The target is a bacterial Immunity 53 family protein.

Target sequence: MDALEWLQQWYLSQCDGDWEHDSGITIDTLDNPGWRMEINLWGTTFSDLTLERITVERTDDNWYHAWIENNKFELACGPLNLTEGIEVFKKLTER

Starting binder: DEFERLAREERLSPEARAILEEARAGGLAAVNRVMAEFNRELKDQFPEEQVRAVKRLLKFLHEEEQKKEAARRYYEALQ

Structure prediction before any mutation:
Amino acid sequence: MDALEWLQQWYLSQCDGDWEHDSGITIDTLDNPGWRMEINLWGTTFSDLTLERITVERTDDNWYHAWIENNKFELACGPLNLTEGIEVFKKLTER
Amino acid sequence: DEFERLAREERLSPEARAILEEARAGGLAAVNRVMAEFNRELKDQFPEEQVRAVKRLLKFLHEEEQKKEAARRYYEALQ
């Protein structure tokens, strides 16, 4: 299953009529260029998940940072790293 | 207090109430842990109406604990 398809299935699995109304997942672009993704974990089966900031810097266009803060999974990444960022989240939920 | 009023209004079962009291006793970390445990392991033991009630009260507790955390950070910044 590709990363986006997995994220869609995970999102559906957490929907309970309330959680998804509090901005469950947002994906925006960054001026860098790049992407920002934010997943609200509170109210899900992962409300207590933690993550110390992961920093990966390869090139100006190939990088990502991932962390959990305020019960939200946070990703900032380069223009082609969104899939990789989703995989980071996927691995956290599989532990 | 407001928690007791909400708990009575929701007509929580004794088992559902015990879950919320555990969260209430342990601060923000307990609220986060209890929500995760409830969704993973416990909610299937309850009627859907009780599941929704527990989640509403956990949300109330979470908001109360976040207010305490914000106040703490404010006072620390004044130091």

Every structure and binding outcome here comes from computation, and none has been measured.

## Design 1: A36N and R40Q

We begin on the binder's third helix with A36N and R40Q. A36 rests against the target's D48, while R40 forms a salt bridge with that aspartate, leans on target T45 and hydrogen bonds to its backbone.

Once both replacements are in the sequence, predicted affinity is lower. No reliable pose emerges. Losing the positive charge beside D48 is a plausible cause, though the larger residue at 36 may contribute.

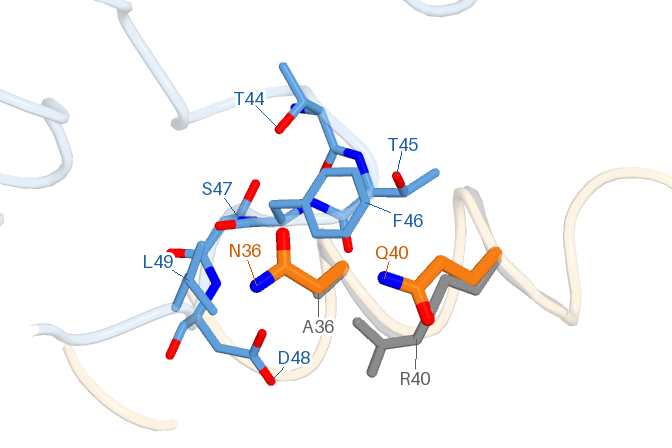
A36N and R40Q, overlaid on the earlier pose near target T45 and D48, with old side chains gray, new ones orange and target residues blue. These views use one predicted model apiece and draw its polar contacts as dashes; some don't hold up in repeat predictions, and the text doesn't count them.

## Design 2: N32E and A36L

Next come N32E and A36L. Binder N32 hydrogen bonds to the target's W42 and, like A36, touches its D48.

I'd call this pair a loser for predicted binding, and the binder's placement becomes uncertain. Glutamate may be repelled by D48, or leucine may crowd it, but we can't separate the two.

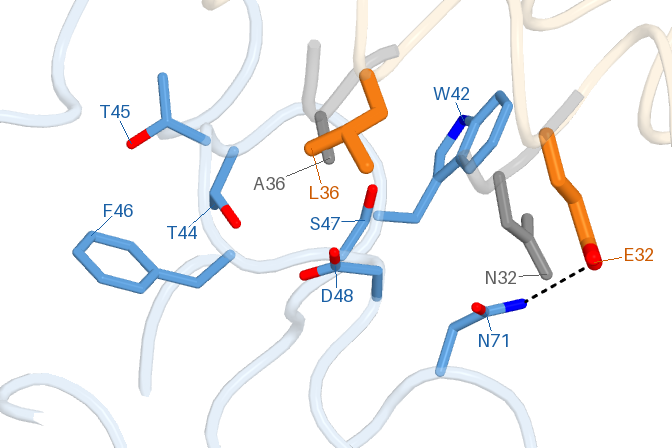
N32E and A36L near target W42, S47 and D48.

## Design 3: R33A and L58V

This design combines R33A with L58V. Binder R33 only grazes target D48, whereas L58, on the fourth helix, lies against target W42.

The variant is one to drop, since it is predicted to bind worse. It has no dependable pose. The shorter valine might cover the tryptophan less well, although R33A could share responsibility.

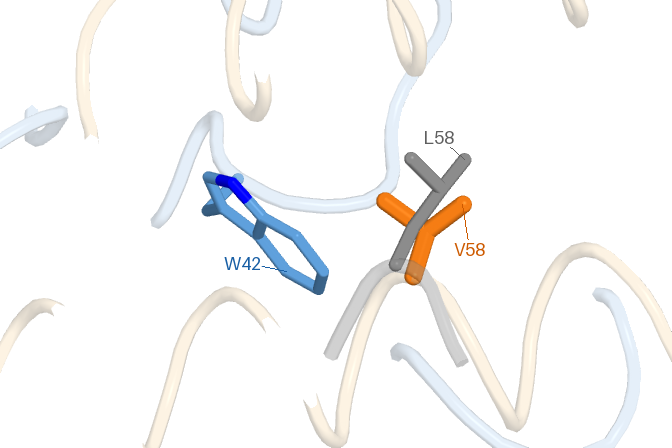
L58V beside target W42.

## Design 4: R33Y

Now R33Y alone replaces the binder arginine that skims the target's D48.

The modelled interface is plausibly more stable, and this design becomes the incumbent. Tyrosine also makes only glancing contact with D48, so the contacts don't explain the gain.

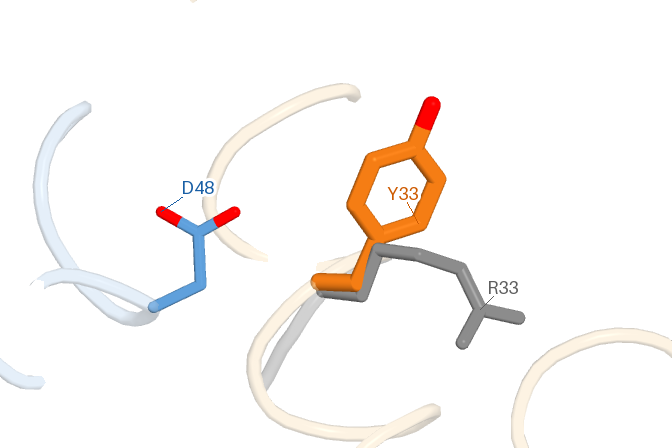
R33Y near target D48.

## Design 5: N39Q

With Y33 carried forward, we try N39Q. On the binder's third helix, N39 hydrogen bonds to the backbone of target G43 and T44 and sits against T44 and T45.

The mutant is predicted to bind far more avidly than the incumbent, and takes its place. Q39 gives up the T44 hydrogen bond, keeps the other contacts and adds a hydrogen bond to target D16. Binder K55 also gains a salt bridge with target D18. Glutamine's extra methylene probably lets the same amide group reach the acidic loop while still holding G43.

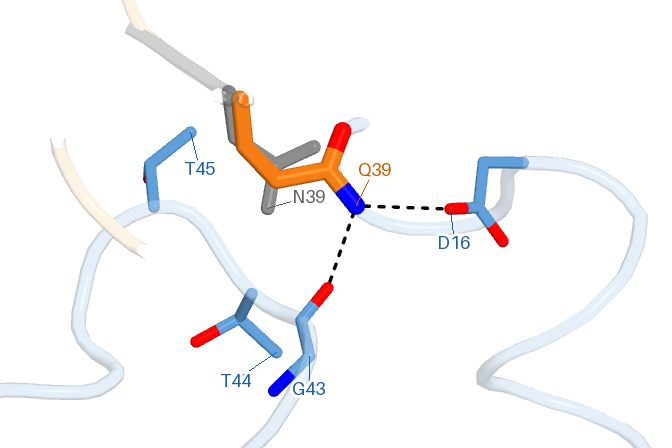
N39Q with target D16, G43, T44 and T45.

## Design 6: K55V

On a binder now carrying Y33 and Q39, we make K55V. This fourth-helix lysine forms salt bridges with the target's D16 and D18.

With valine in the sequence, computed affinity is much lower, and no convincing complex forms. Valine has neither the length nor the charge to engage those aspartates, which probably accounts for the loss.

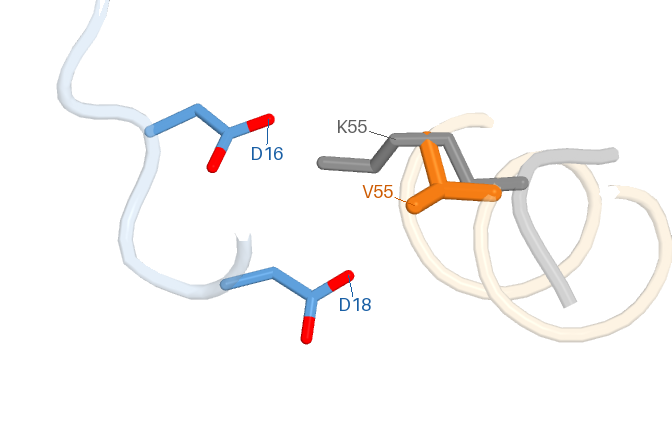
K55V beside target D16 and D18.

## Design 7: R40T

R40T changes the binder arginine that holds the target's T45 backbone and pairs with its D48.

I'd call it a heavy loser for predicted binding. The pose is unresolved. Threonine can hydrogen bond, but it is short and neutral. Together with the earlier glutamine design, this suggests that the site needs arginine's combination of reach and charge.

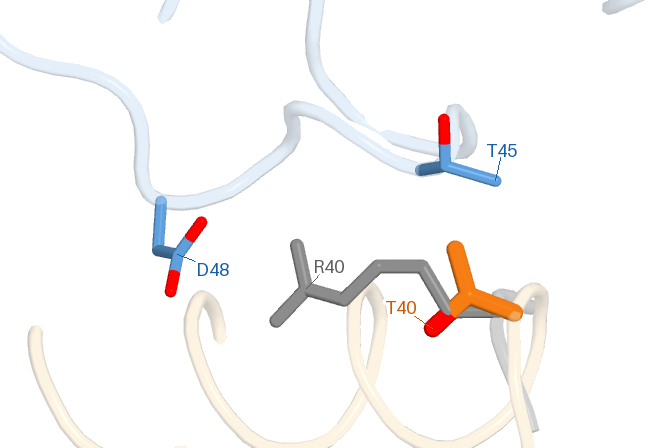
R40T, overlaid on the earlier pose beside target T45 and D48.

## Design 8: Y33E and K59R

Here we pair Y33E with K59R. Binder Y33 brushes target D48, while K59 lies against target W42 and forms a salt bridge with D22.

This variant goes, with far worse predicted binding and no trustworthy placement. Glutamate brings negative charge near D48, and arginine, though still positive, may fit poorly where lysine sits. Either could be responsible.

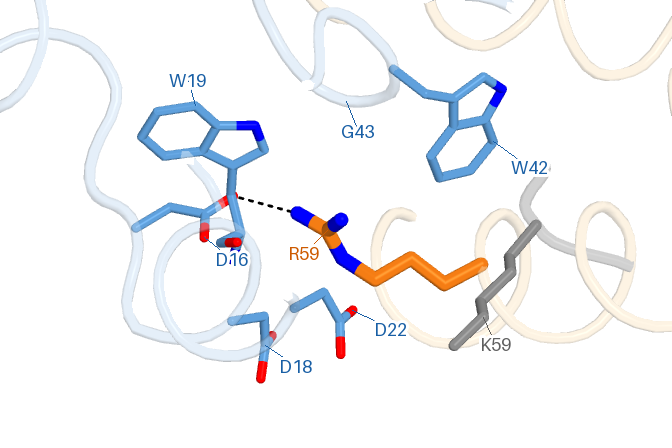
K59R near target D18, D22 and W42.

## Design 9: M35K

We turn to M35K. This methionine on the binder's third helix nestles against the target's W42, G43 and S47.

The modelled interface is plausibly much less stable, and the binder finds no settled position. Lysine is similarly long and flexible, but partly burying its charge against a tryptophan and a loop backbone is probably costly.

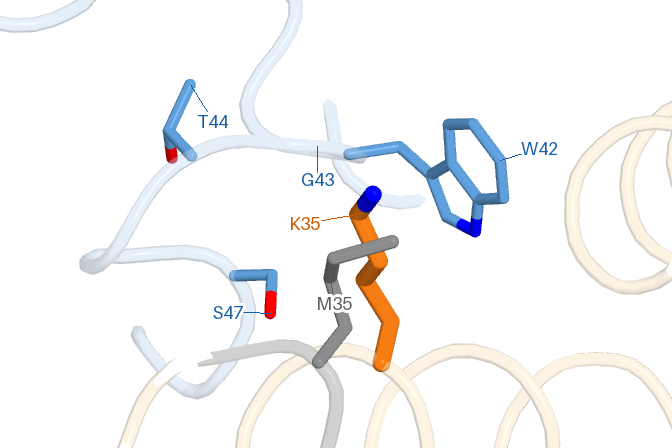
M35K near target W42, G43 and S47.

## Design 10: M35R

M35R puts arginine in place of the same methionine, over target W42, G43 and S47.

This mutant is expected to bind far less avidly than the incumbent. Again there is no reliable pose. Arginine can stack on tryptophan, but both basic replacements suggest that this spot prefers an uncharged side chain, despite the acidic residues nearby.

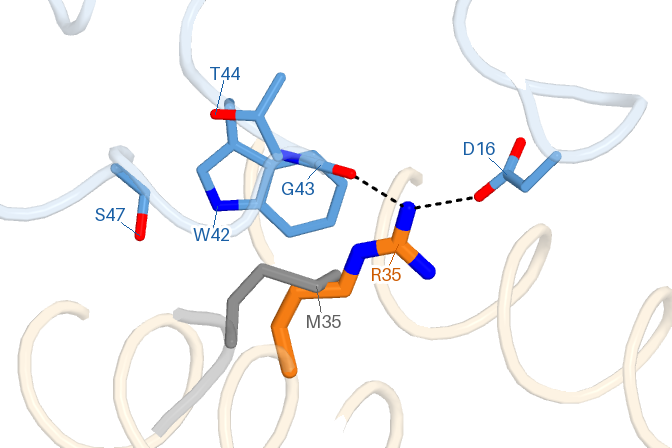
M35R near target D16, W42, G43 and S47.

## Design 11: N32L and M35W

Now we combine N32L and M35W. Binder N32 supplies a hydrogen bond to target W42 and touches D48, while M35 covers W42, G43 and S47.

Once these are in, predicted affinity falls sharply, although we do have a pose to inspect. L32 contacts target W42, S47 and N71, with a backbone hydrogen bond to S47, but the hydrogen bond to W42 is gone. W35 lies against W42 and G43 and hydrogen bonds to the T44 backbone.

Elsewhere, binder V31 settles onto W42 and K59 pairs with target D18. However, binder A36 leaves S47 and D48, and Q39 loses D16. My inference is that the pair shifts the helix, trading valuable contacts for less useful ones.

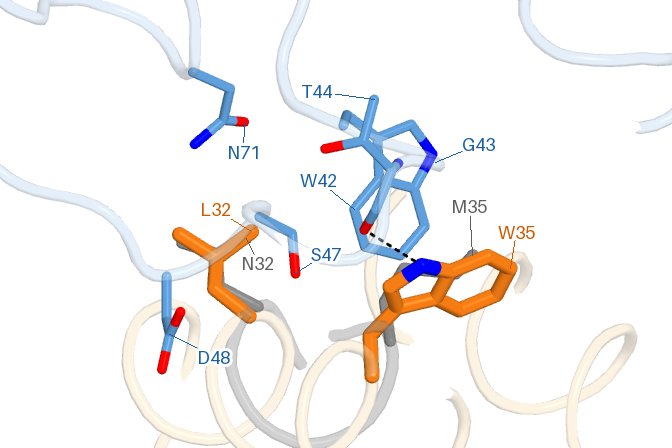
N32L and M35W with target W42, G43, T44, S47, D48 and N71.

## Design 12: V31R

V31R changes a third-helix binder residue that, in the incumbent, only just reaches the target's W42.

I'd call V31R a major loser for predicted binding, and it yields no credible pose. So slight an original contact hardly explains this. Perhaps a long, charged side chain disrupts the neighbouring packing around W42.

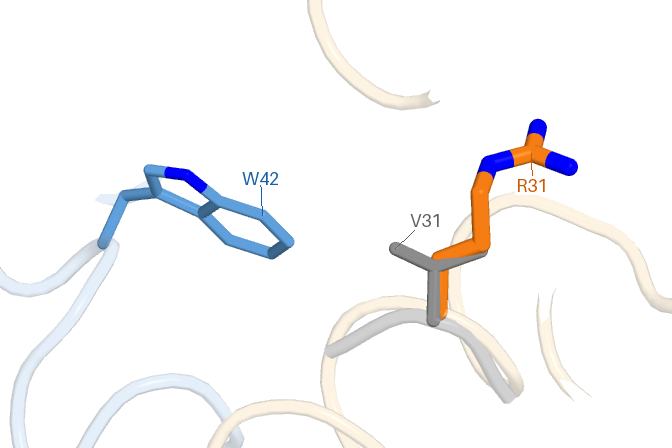
V31R beside target W42.

## Design 13: M35F and H62N

This design brings together M35F and H62N. Binder M35 covers target W42, G43 and S47, while H62, on the fourth helix, touches W42 and hydrogen bonds to target N71.

The variant is dropped, as it is predicted to bind much worse. Its placement is uncertain. Rigid phenylalanine may fit less well than methionine, and asparagine removes a ring from beside W42, but neither replacement is isolated.

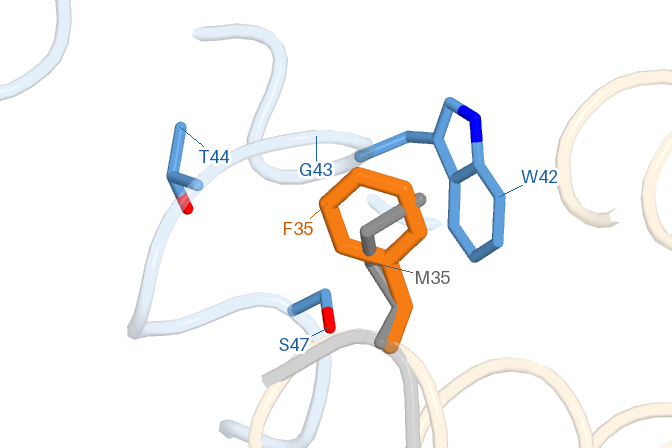
M35F near target W42, G43 and S47.

## Design 14: A36G and H62Y

Next we make A36G and H62Y. In the incumbent, A36 rests on target S47 and D48, and H62 contacts target W42 and N71.

The modelled interface is plausibly more stable, so both replacements enter the incumbent. G36 only skims target T44, T45, S47 and D48. Y62 keeps the W42 contact and the hydrogen bond to N71, and now packs against N71 too. Binder V31 also closes onto W42.

The larger ring may fill this edge better, and glycine may let the helix sit closer, despite its usual cost to helix stability. We can credit only the pair.

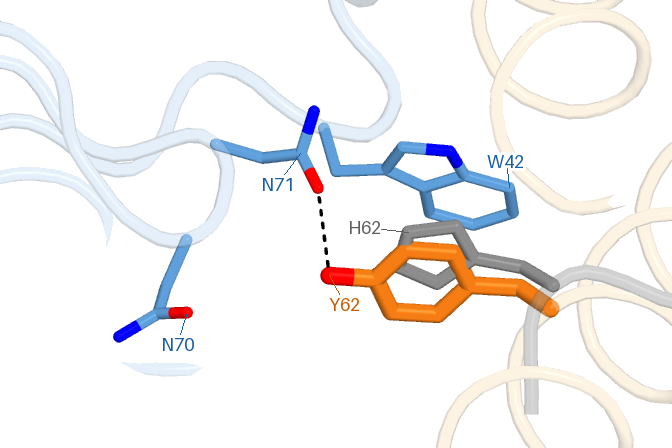
H62Y with target W42, N70 and N71.

## Design 15: R11E

On that new incumbent, R11E reverses a charge in a binder loop with no persistent target contact.

The mutant is predicted to bind about as well as the incumbent, which stays. E11 makes no lasting contact either, so the charge is probably too remote to matter.

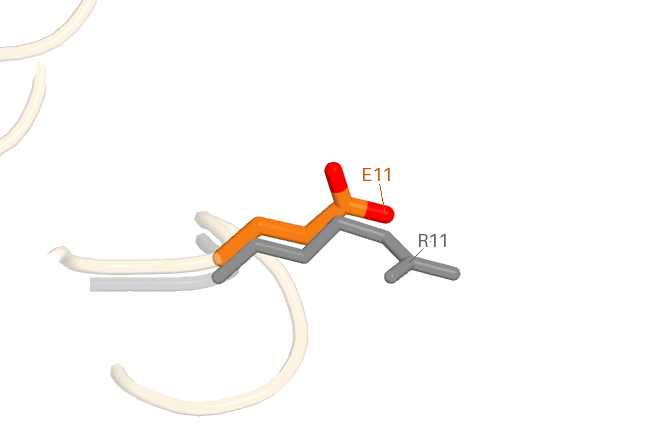
R11E, with no target residue close enough to draw.

## Design 16: A18E

A18E adds a negative charge on the binder's second helix, where the alanine has no stable partner on the target.

With A18E in the sequence, predicted affinity is essentially unchanged, and we keep the incumbent. The glutamate likewise stays clear of the target, which likely explains the indifference.

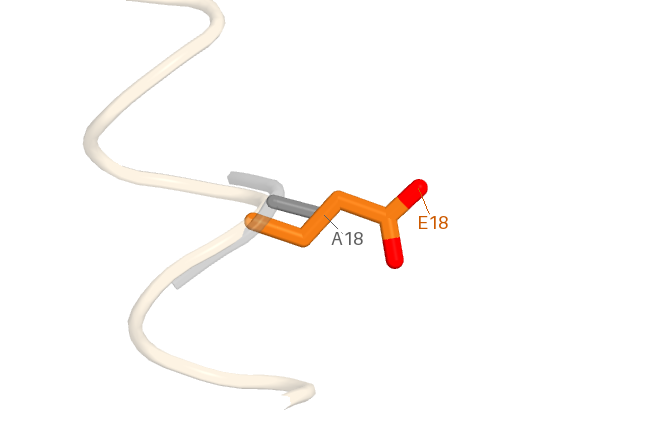
A18E, with no target residue near enough to show.

## What this target wants

The best design carries R33Y, A36G, N39Q and H62Y. It has a confidently modelled interface and is predicted to bind far better than the starting binder.

Final binder: DEFERLAREERLSPEARAILEEARAGGLAAVNYVMGEFQRELKDQFPEEQVRAVKRLLKFLYEEEQKKEAARRYYEALQ

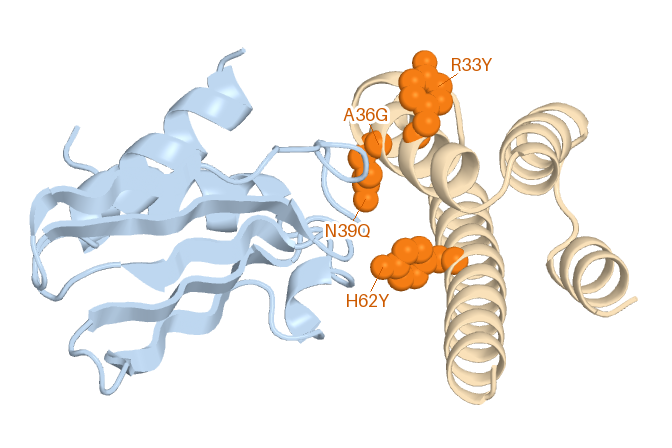
The final complex, with the target pale blue, the binder pale orange and side chains that differ from the start as orange spheres.

The predictions favor a binder whose third and fourth helices surround the target's W42. Binder V31, M35 and L58 supply nonpolar packing, N32 supplies a hydrogen bond, and Y62 spans W42 and N71. Methionine fares best of the residues tried at 35.

Around that centre, they favor long side chains that reach the target's aspartates: glutamine at 39 for D16, and positive charges at 40 for D48, at 55 for D16 and D18, and at 59 for D22. Position 36 seems to suit a small residue, though that evidence comes only from paired replacements, and tyrosine at 33 helps for reasons that remain unclear.

The predictions argue against short, neutral residues at 40 or 55 and against basic residues at 31 or 35. More tentatively, they discourage aromatic bulk at 35 and acidic residues near target D48. Away from the interface, glutamate at binder position 11 or 18 makes little predicted difference.